Target, transcription factor Pcc1 from Hepatospora eriocheir (possibly a single domain): MIDVNIKIDCEKPELVAQAVEYDTRDGIVFNTEENKLSLSFTCENISTLKKVVHSTGNLIDVSMKTIKRFK

Starting minibinder, 93 residues: SLAKVLAELQKAFDEFAVEVRKIPVSDLSSRKKLLRKLMNRFENLAQEYMKEGPSEADQLKVLRAIISLFRRAASIVMGGNGDYDDSLGLKDN

The predicted pose of the binder on its target:
């Protein structure tokens, strides 16, 4: 069992979390604090870890790049 | 308006889908370049919409639409038909 906790610097973390969690699988917990987005989940092996981080990471990246234009 | 920007996002995606299918799946580099171009268009459309002063709720709706279309676009780039597997099908960029 692998516990995963990732904290990312994020300009509008609540907006990103709301947008991304809409399209993510159950089991990923999003938490926000000022200028930080945290995601947490557990998985059984490295292969699953890579897939979840890859898919969720791409959505977060797109969201953050889009929000940079919200000025 | 919200309806207009959502229509523009869909139109940009539709044009991308036509163009990317002209490129062989084996030329992944060229297909990824089109995806990056599409994402730049999405970002520009979002930026123009922000000038209208939309509510935070409407901003979220635009962001959700962009994420959904990105998931479909990434699937197409990798050789899918635009049906997205929401757990594993995302493009690595």
């Amino acid at each position: 069992m692998i516990d995963v906790n990732i904290k990312i610097d994020c300009e509008k973390p609540e907006l990103v979390a709301q947008a991304v969690e809409y399209d993510t699988r159950d089991g990923i917990v999003f938490n926000t604090e000022e200028n930080k987005l945290s995601l947490s989940f557990t998985c059984e092996n490295i292969s699953t870890l890579k897939k979840v981080v890859h898919s969720t990471g791409n959505l977060i990246d797109v969201s953050m790049k889009t929000i940079k234009r919200f000025k | 308006s919200l309806a207009k920007v959502l229509a523009e996002l869909q139109k940009a995606f539709d044009e991308f889908a036509v163009e990317v299918r002209k490129i062989p799946v084996s030329d992944l580099s060229s297909r990824k370049k089109l995806l990056r171009k599409l994402m730049n268009r999405f970002e520009n459309l979002a930026q123009e919409y922000m000038k209208e002063g939309p509510s935070e709720a409407d901003q979220l709706k635009v962001l959700r639409a962009i994420i959904s279309l990105f998931r479909r676009a990434a699937s197409i780039v990798m050789g899918g038909n635009g049906d997205y597997d929401d757990s594993l099908g995302l493009k690595d960029n």

The site spans two largely helical stretches of the target, K12–R25 and K51–F70, where nonpolar residues such as L15, A19, L59 and V62 lie among charged ones such as D23, K65 and R69. The binder meets them with helices 2 and 3 and its C-terminal loop. All structures and outcomes here are computed predictions, not laboratory measurements. Each round compares one mutation with the reference, the best design so far, and only improvements are carried forward.

## Round 1: A46→E

Binder A46, in helix 2, grazes target T66 and F70. In simulations, the A46→E variant is predicted to bind far less favorably than the reference. No reliable pose emerges; glutamate is probably too large or too polar for this spot.

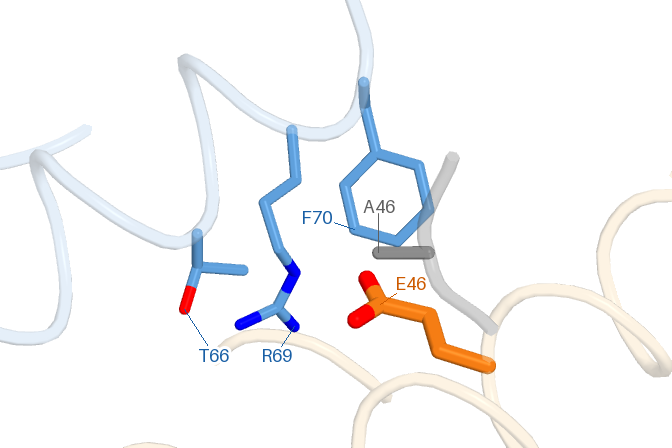
A46→E near target T66, R69 and F70, with the old side chain gray, the new one orange and target residues blue. The close-ups each come from a single predicted structure, whose polar contacts are dashed; a bond that most other predictions lack is treated as absent in the text.

## Round 2: L60→D

Binder L60, in helix 3, rests against target L15, Q18 and A19. Swapped into the reference, L60→D is predicted to impair binding severely. The variant cannot be placed with confidence, plausibly because a short, charged side chain cannot cover this mostly nonpolar patch.

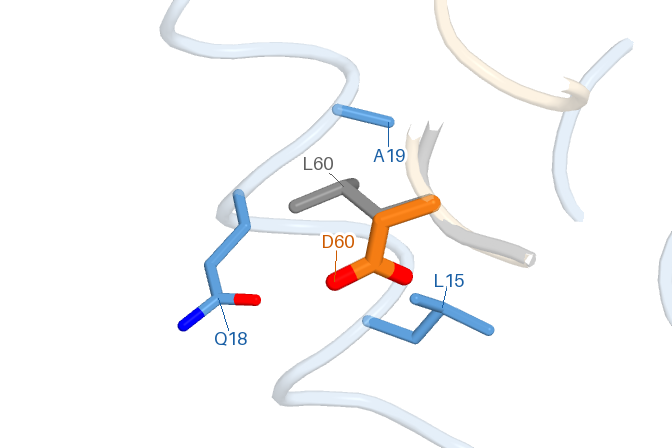
L60→D laid onto the earlier pose, with target L15, Q18 and A19.

## Round 3: L63→T

Binder L63, in helix 3, contacts target L15, A19, S63, T66 and I67. L63→T renders the modelled binder far less potent at binding. Its pose is uncertain, so no contacts are available to explain the loss.

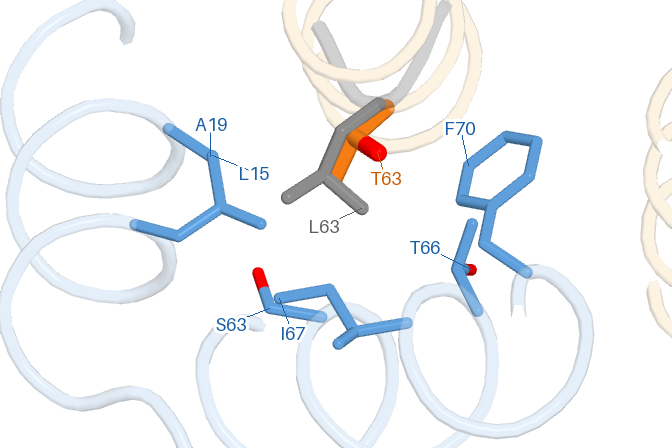
L63→T among target L15, A19, S63, T66 and I67.

## Round 4: K91→R

Binder K91, in the terminal loop, hydrogen-bonds through its backbone to target N58. Against the reference, K91→R is computed to be about equivalent. Arginine keeps the charge and only brushes target H54 and N58, suggesting that this side chain matters little.

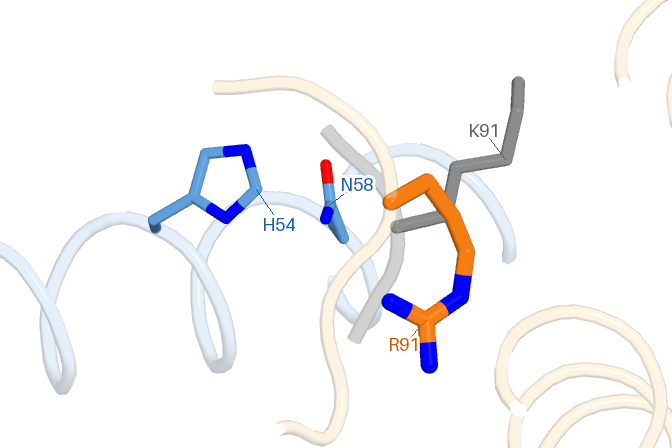
K91→R beside target H54 and N58.

## Round 5: D86→N

The binder is altered by D86→N, at a loop residue in marginal contact with target R25. Its predicted grip stays much as it was. Asparagine finds no lasting partner and binder L90 leaves target L59, apparently at little cost.

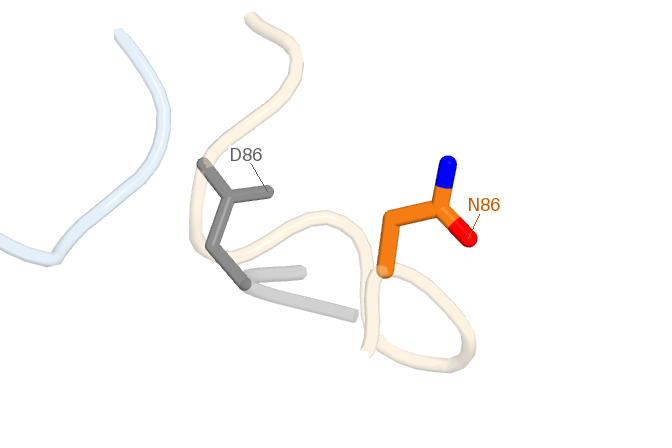
D86→N, with the old binder laid onto the new pose and no target residue close enough to draw.

## Round 6: E43→D

Binder E43, in helix 2, lies against target K65 and R69 and forms a salt bridge with the latter. In simulations, the E43→D variant is predicted to bind less favorably than the reference. Aspartate still touches R69 but loses the bridge and K65, probably because it is one methylene shorter. Binder N44 and Q47 also release R69, and binder R64 loses its hydrogen bond to the target Q18 backbone.

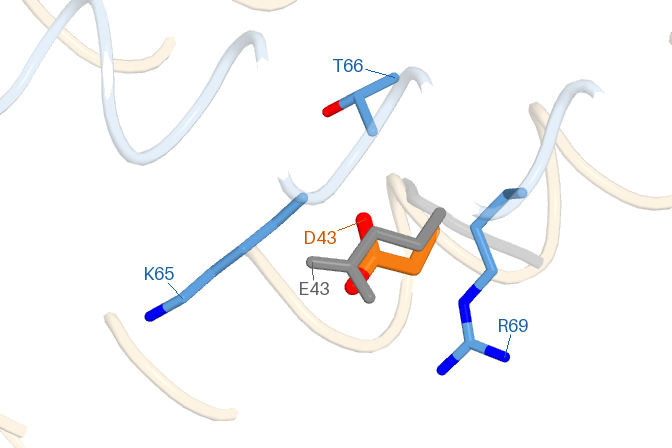
E43→D facing target K65, T66 and R69.

## Round 7: L90→V

Binder loop residue L90 touches target S55 and L59, with a backbone hydrogen bond to H54. Swapped into the reference, L90→V leaves predicted binding essentially unaltered. Valine holds no persistent contact, so these interactions appear dispensable.

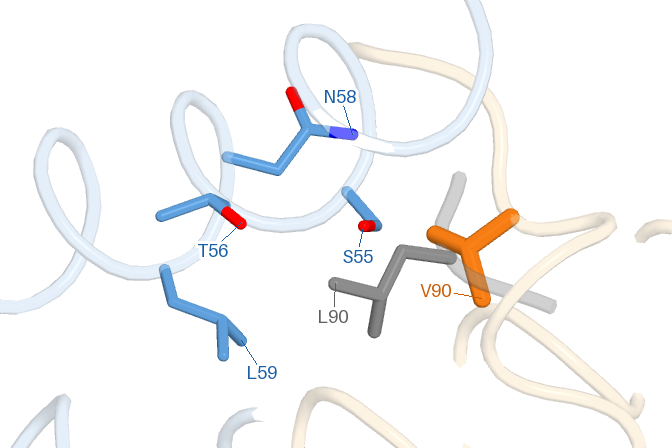
L90→V near target S55, N58 and L59.

## Round 8: F70→L

The binder's F70, in helix 3, sits against target N58, L59 and V62. F70→L is predicted to make the binder far less potent. No dependable pose results. Since leucine is also hydrophobic, the ring's size and flat shape probably matter.

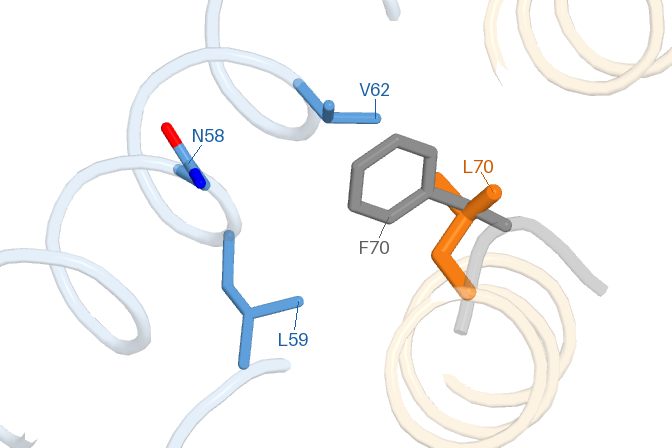
Binder F70→L against target N58, L59 and V62.

## Round 9: M50→A

Binder M50, in helix 2, contacts target F70. Compared with the reference, M50→A is computed to be better and is carried forward. Alanine retains the contact, binder V62 joins it, and binder Q47 and the E43 backbone gain hydrogen bonds to target R69, although binder L90 leaves target S55 and L59. Removing bulk may let the helices settle closer to the target.

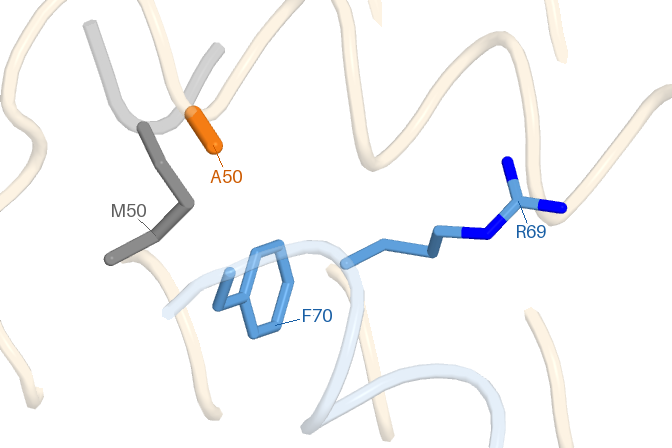
M50→A beside target R69 and F70.

## Round 10: L63→T

The binder, now carrying A50, is altered by L63→T, where leucine contacts target A19, S63, T66 and I67. Its predicted grip tightens, and the variant becomes the reference. Threonine keeps those partners. Binder Y49 and P54 reach target F70 as A46 leaves it, and binder E43 loses its backbone bond to target R69. Only M50→A distinguishes this variant from that of round 3, so the smaller threonine may suit a fit that methionine obstructs.

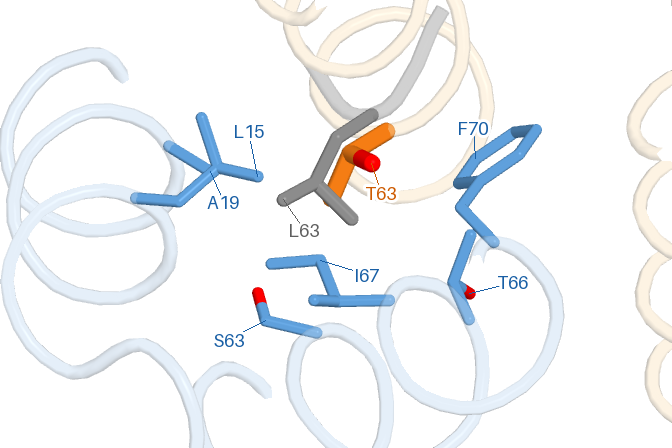
L63→T with target A19, S63, T66, I67 and F70.

## Round 11: Q47→E

Binder Q47, in helix 2, touches and hydrogen-bonds to target R69. In simulations, the Q47→E variant is predicted to bind about as favorably as the reference. A salt bridge replaces the hydrogen bond, its benefit perhaps offset by the cost of desolvating the charge.

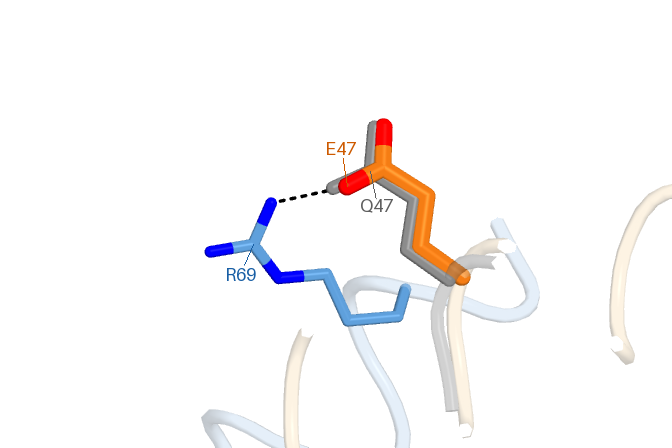
Q47→E beside target R69.

## Round 12: M39→K

Binder M39, in helix 2, rests on target V62. Introduced into the reference, M39→K sharply impairs predicted binding. Lysine still touches V62 and forms a salt bridge with target D61, but approaches the target's positive K65. Binder F70 loses target L59, and binder R71 loses contacts with target D23. Repulsion and disturbed packing likely outweigh the new bridge.

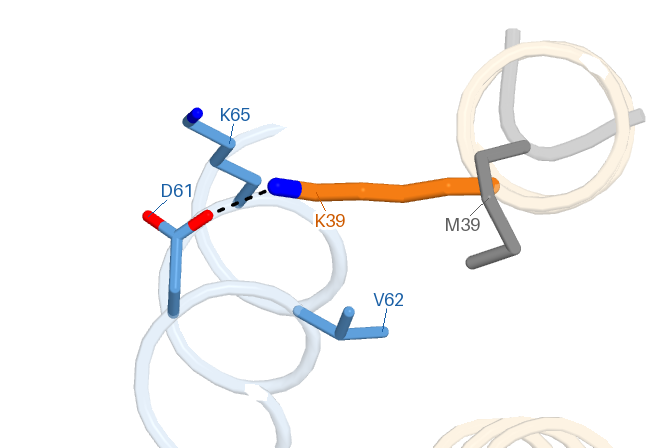
M39→K near target D61, V62 and K65.

## Round 13: E43→Y

Binder E43 now contacts target K65 and pairs with the charge of R69. E43→Y renders the modelled binder more potent and is retained. Tyrosine lies along target K65, T66 and R69, with a backbone hydrogen bond to R69. Binder N44 regains R69 and A46 regains target F70, while binder I67 loses target L59. Together with round 6, this suggests that reach and packing surface count for more than negative charge.

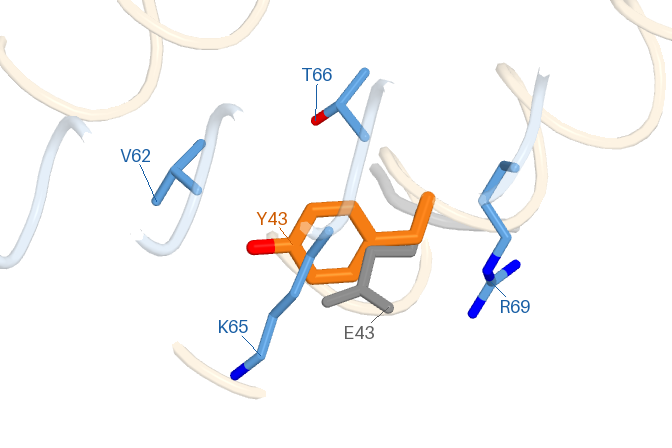
E43→Y with target V62, K65, T66 and R69.

## Round 14: L88→Y

Binder loop residue L88 only skims target H54, S55 and N58. Against the reference, L88→Y is computed to be roughly equivalent. Tyrosine meets target K51 and the binder L90 backbone bonds to target H54, but the loop may be too mobile to benefit.

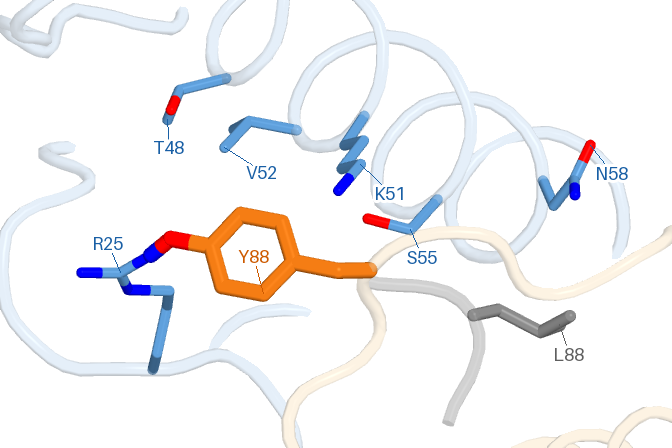
L88→Y near target K51, S55 and N58.

## Round 15: N93→W

The binder is altered by N93→W at its C-terminal residue, which has no stable target contact. Its predicted grip is essentially unchanged. Tryptophan leans on target N58, probably too exposed a contact to add much.

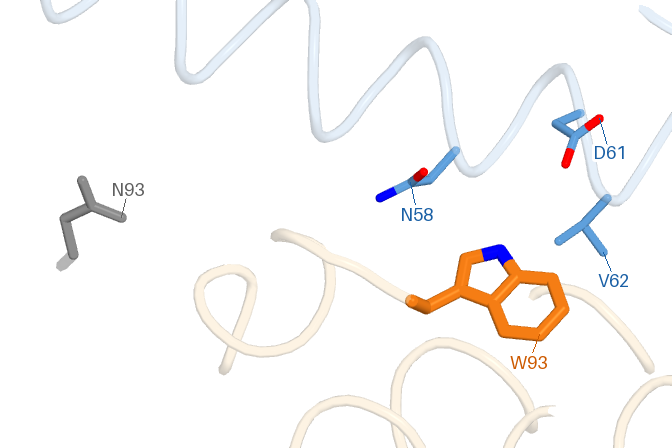
N93→W near target N58, D61 and V62, with the old binder laid onto the new pose.

## Round 16: D92→T

Binder loop residue D92 makes slight contact with target K51. In simulations, the D92→T variant is predicted to bind about as well as the reference. Threonine has no consistent partner, and the lost charge seems unimportant.

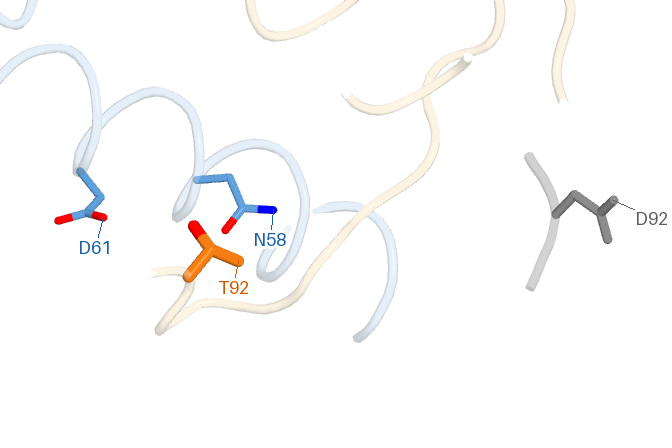
D92→T near target N58 and D61, with the old binder laid onto the new pose.

## Round 17: L60→T

Binder L60 still covers target L15, Q18 and A19. Swapped into the reference, L60→T is predicted to impair binding greatly. Threonine scarcely reaches L15 and Q18, and binder T63 loses target I67. As with aspartate, a short polar residue seems unable to replace leucine's hydrophobic bulk.

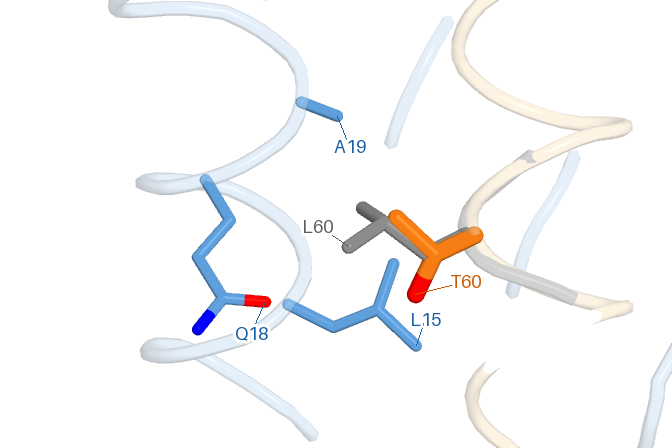
L60→T facing target L15, Q18 and A19.

## Round 18: I67→V

Binder I67, in helix 3, contacts target A19, V20 and D23. I67→V is predicted to make the binder more potent and is kept. Valine gives up A19 but adds target L59 and S63, and binder R64 gains a salt bridge with target E21. Binder A46 and R71 lose target F70 and L59, respectively. The smaller branched residue may seat the helix more snugly.

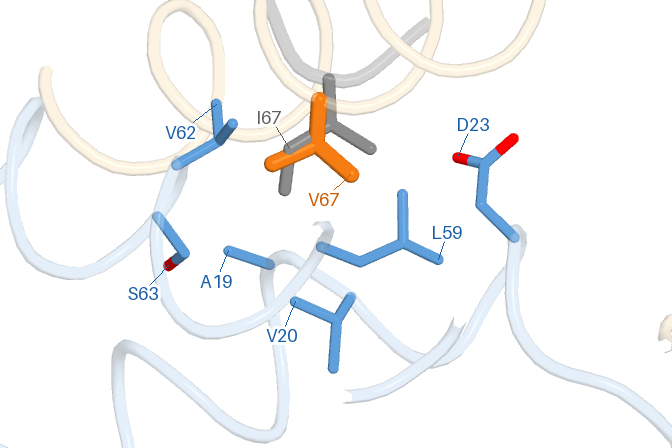
I67→V among target A19, V20, D23, L59 and S63.

## Final design and site preferences

The best design combines E43→Y, M50→A, L63→T and I67→V. It has a confidently modelled interface and is predicted to bind far better than the start.

Final sequence: SLAKVLAELQKAFDEFAVEVRKIPVSDLSSRKKLLRKLMNRFYNLAQEYAKEGPSEADQLKVTRAIVSLFRRAASIVMGGNGDYDDSLGLKDN

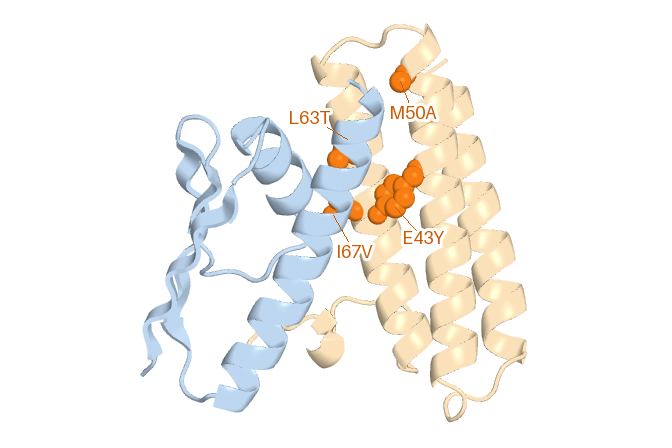
The final complex, with the target pale blue, the binder pale orange and side chains that differ from the start as orange spheres.

The predictions favor an interface carried by binder helices 2 and 3, with substantial nonpolar side chains at three positions: L60 on target L15 and A19, aromatic F70 on target L59 and V62, and M39 on target V62. Elsewhere they favor smaller binder residues: alanine at 50, valine at 67 and, once A50 is present, threonine at 63. Binder position 43 prefers tyrosine's long, broad side chain along target K65, T66 and R69. Polar contacts complete the modelled interface, from binder N44 and Q47 to target R69, and from binder R64 and R71 to target E21 and D23.

The predictions disfavor short polar residues at binder position 60, leucine at 70, lysine at 39, aspartate at 43, glutamate at 46, and T63 alongside M50. They are largely indifferent to the terminal loop mutations tried, and on the whole reward well-fitted helical packing above an added salt bridge.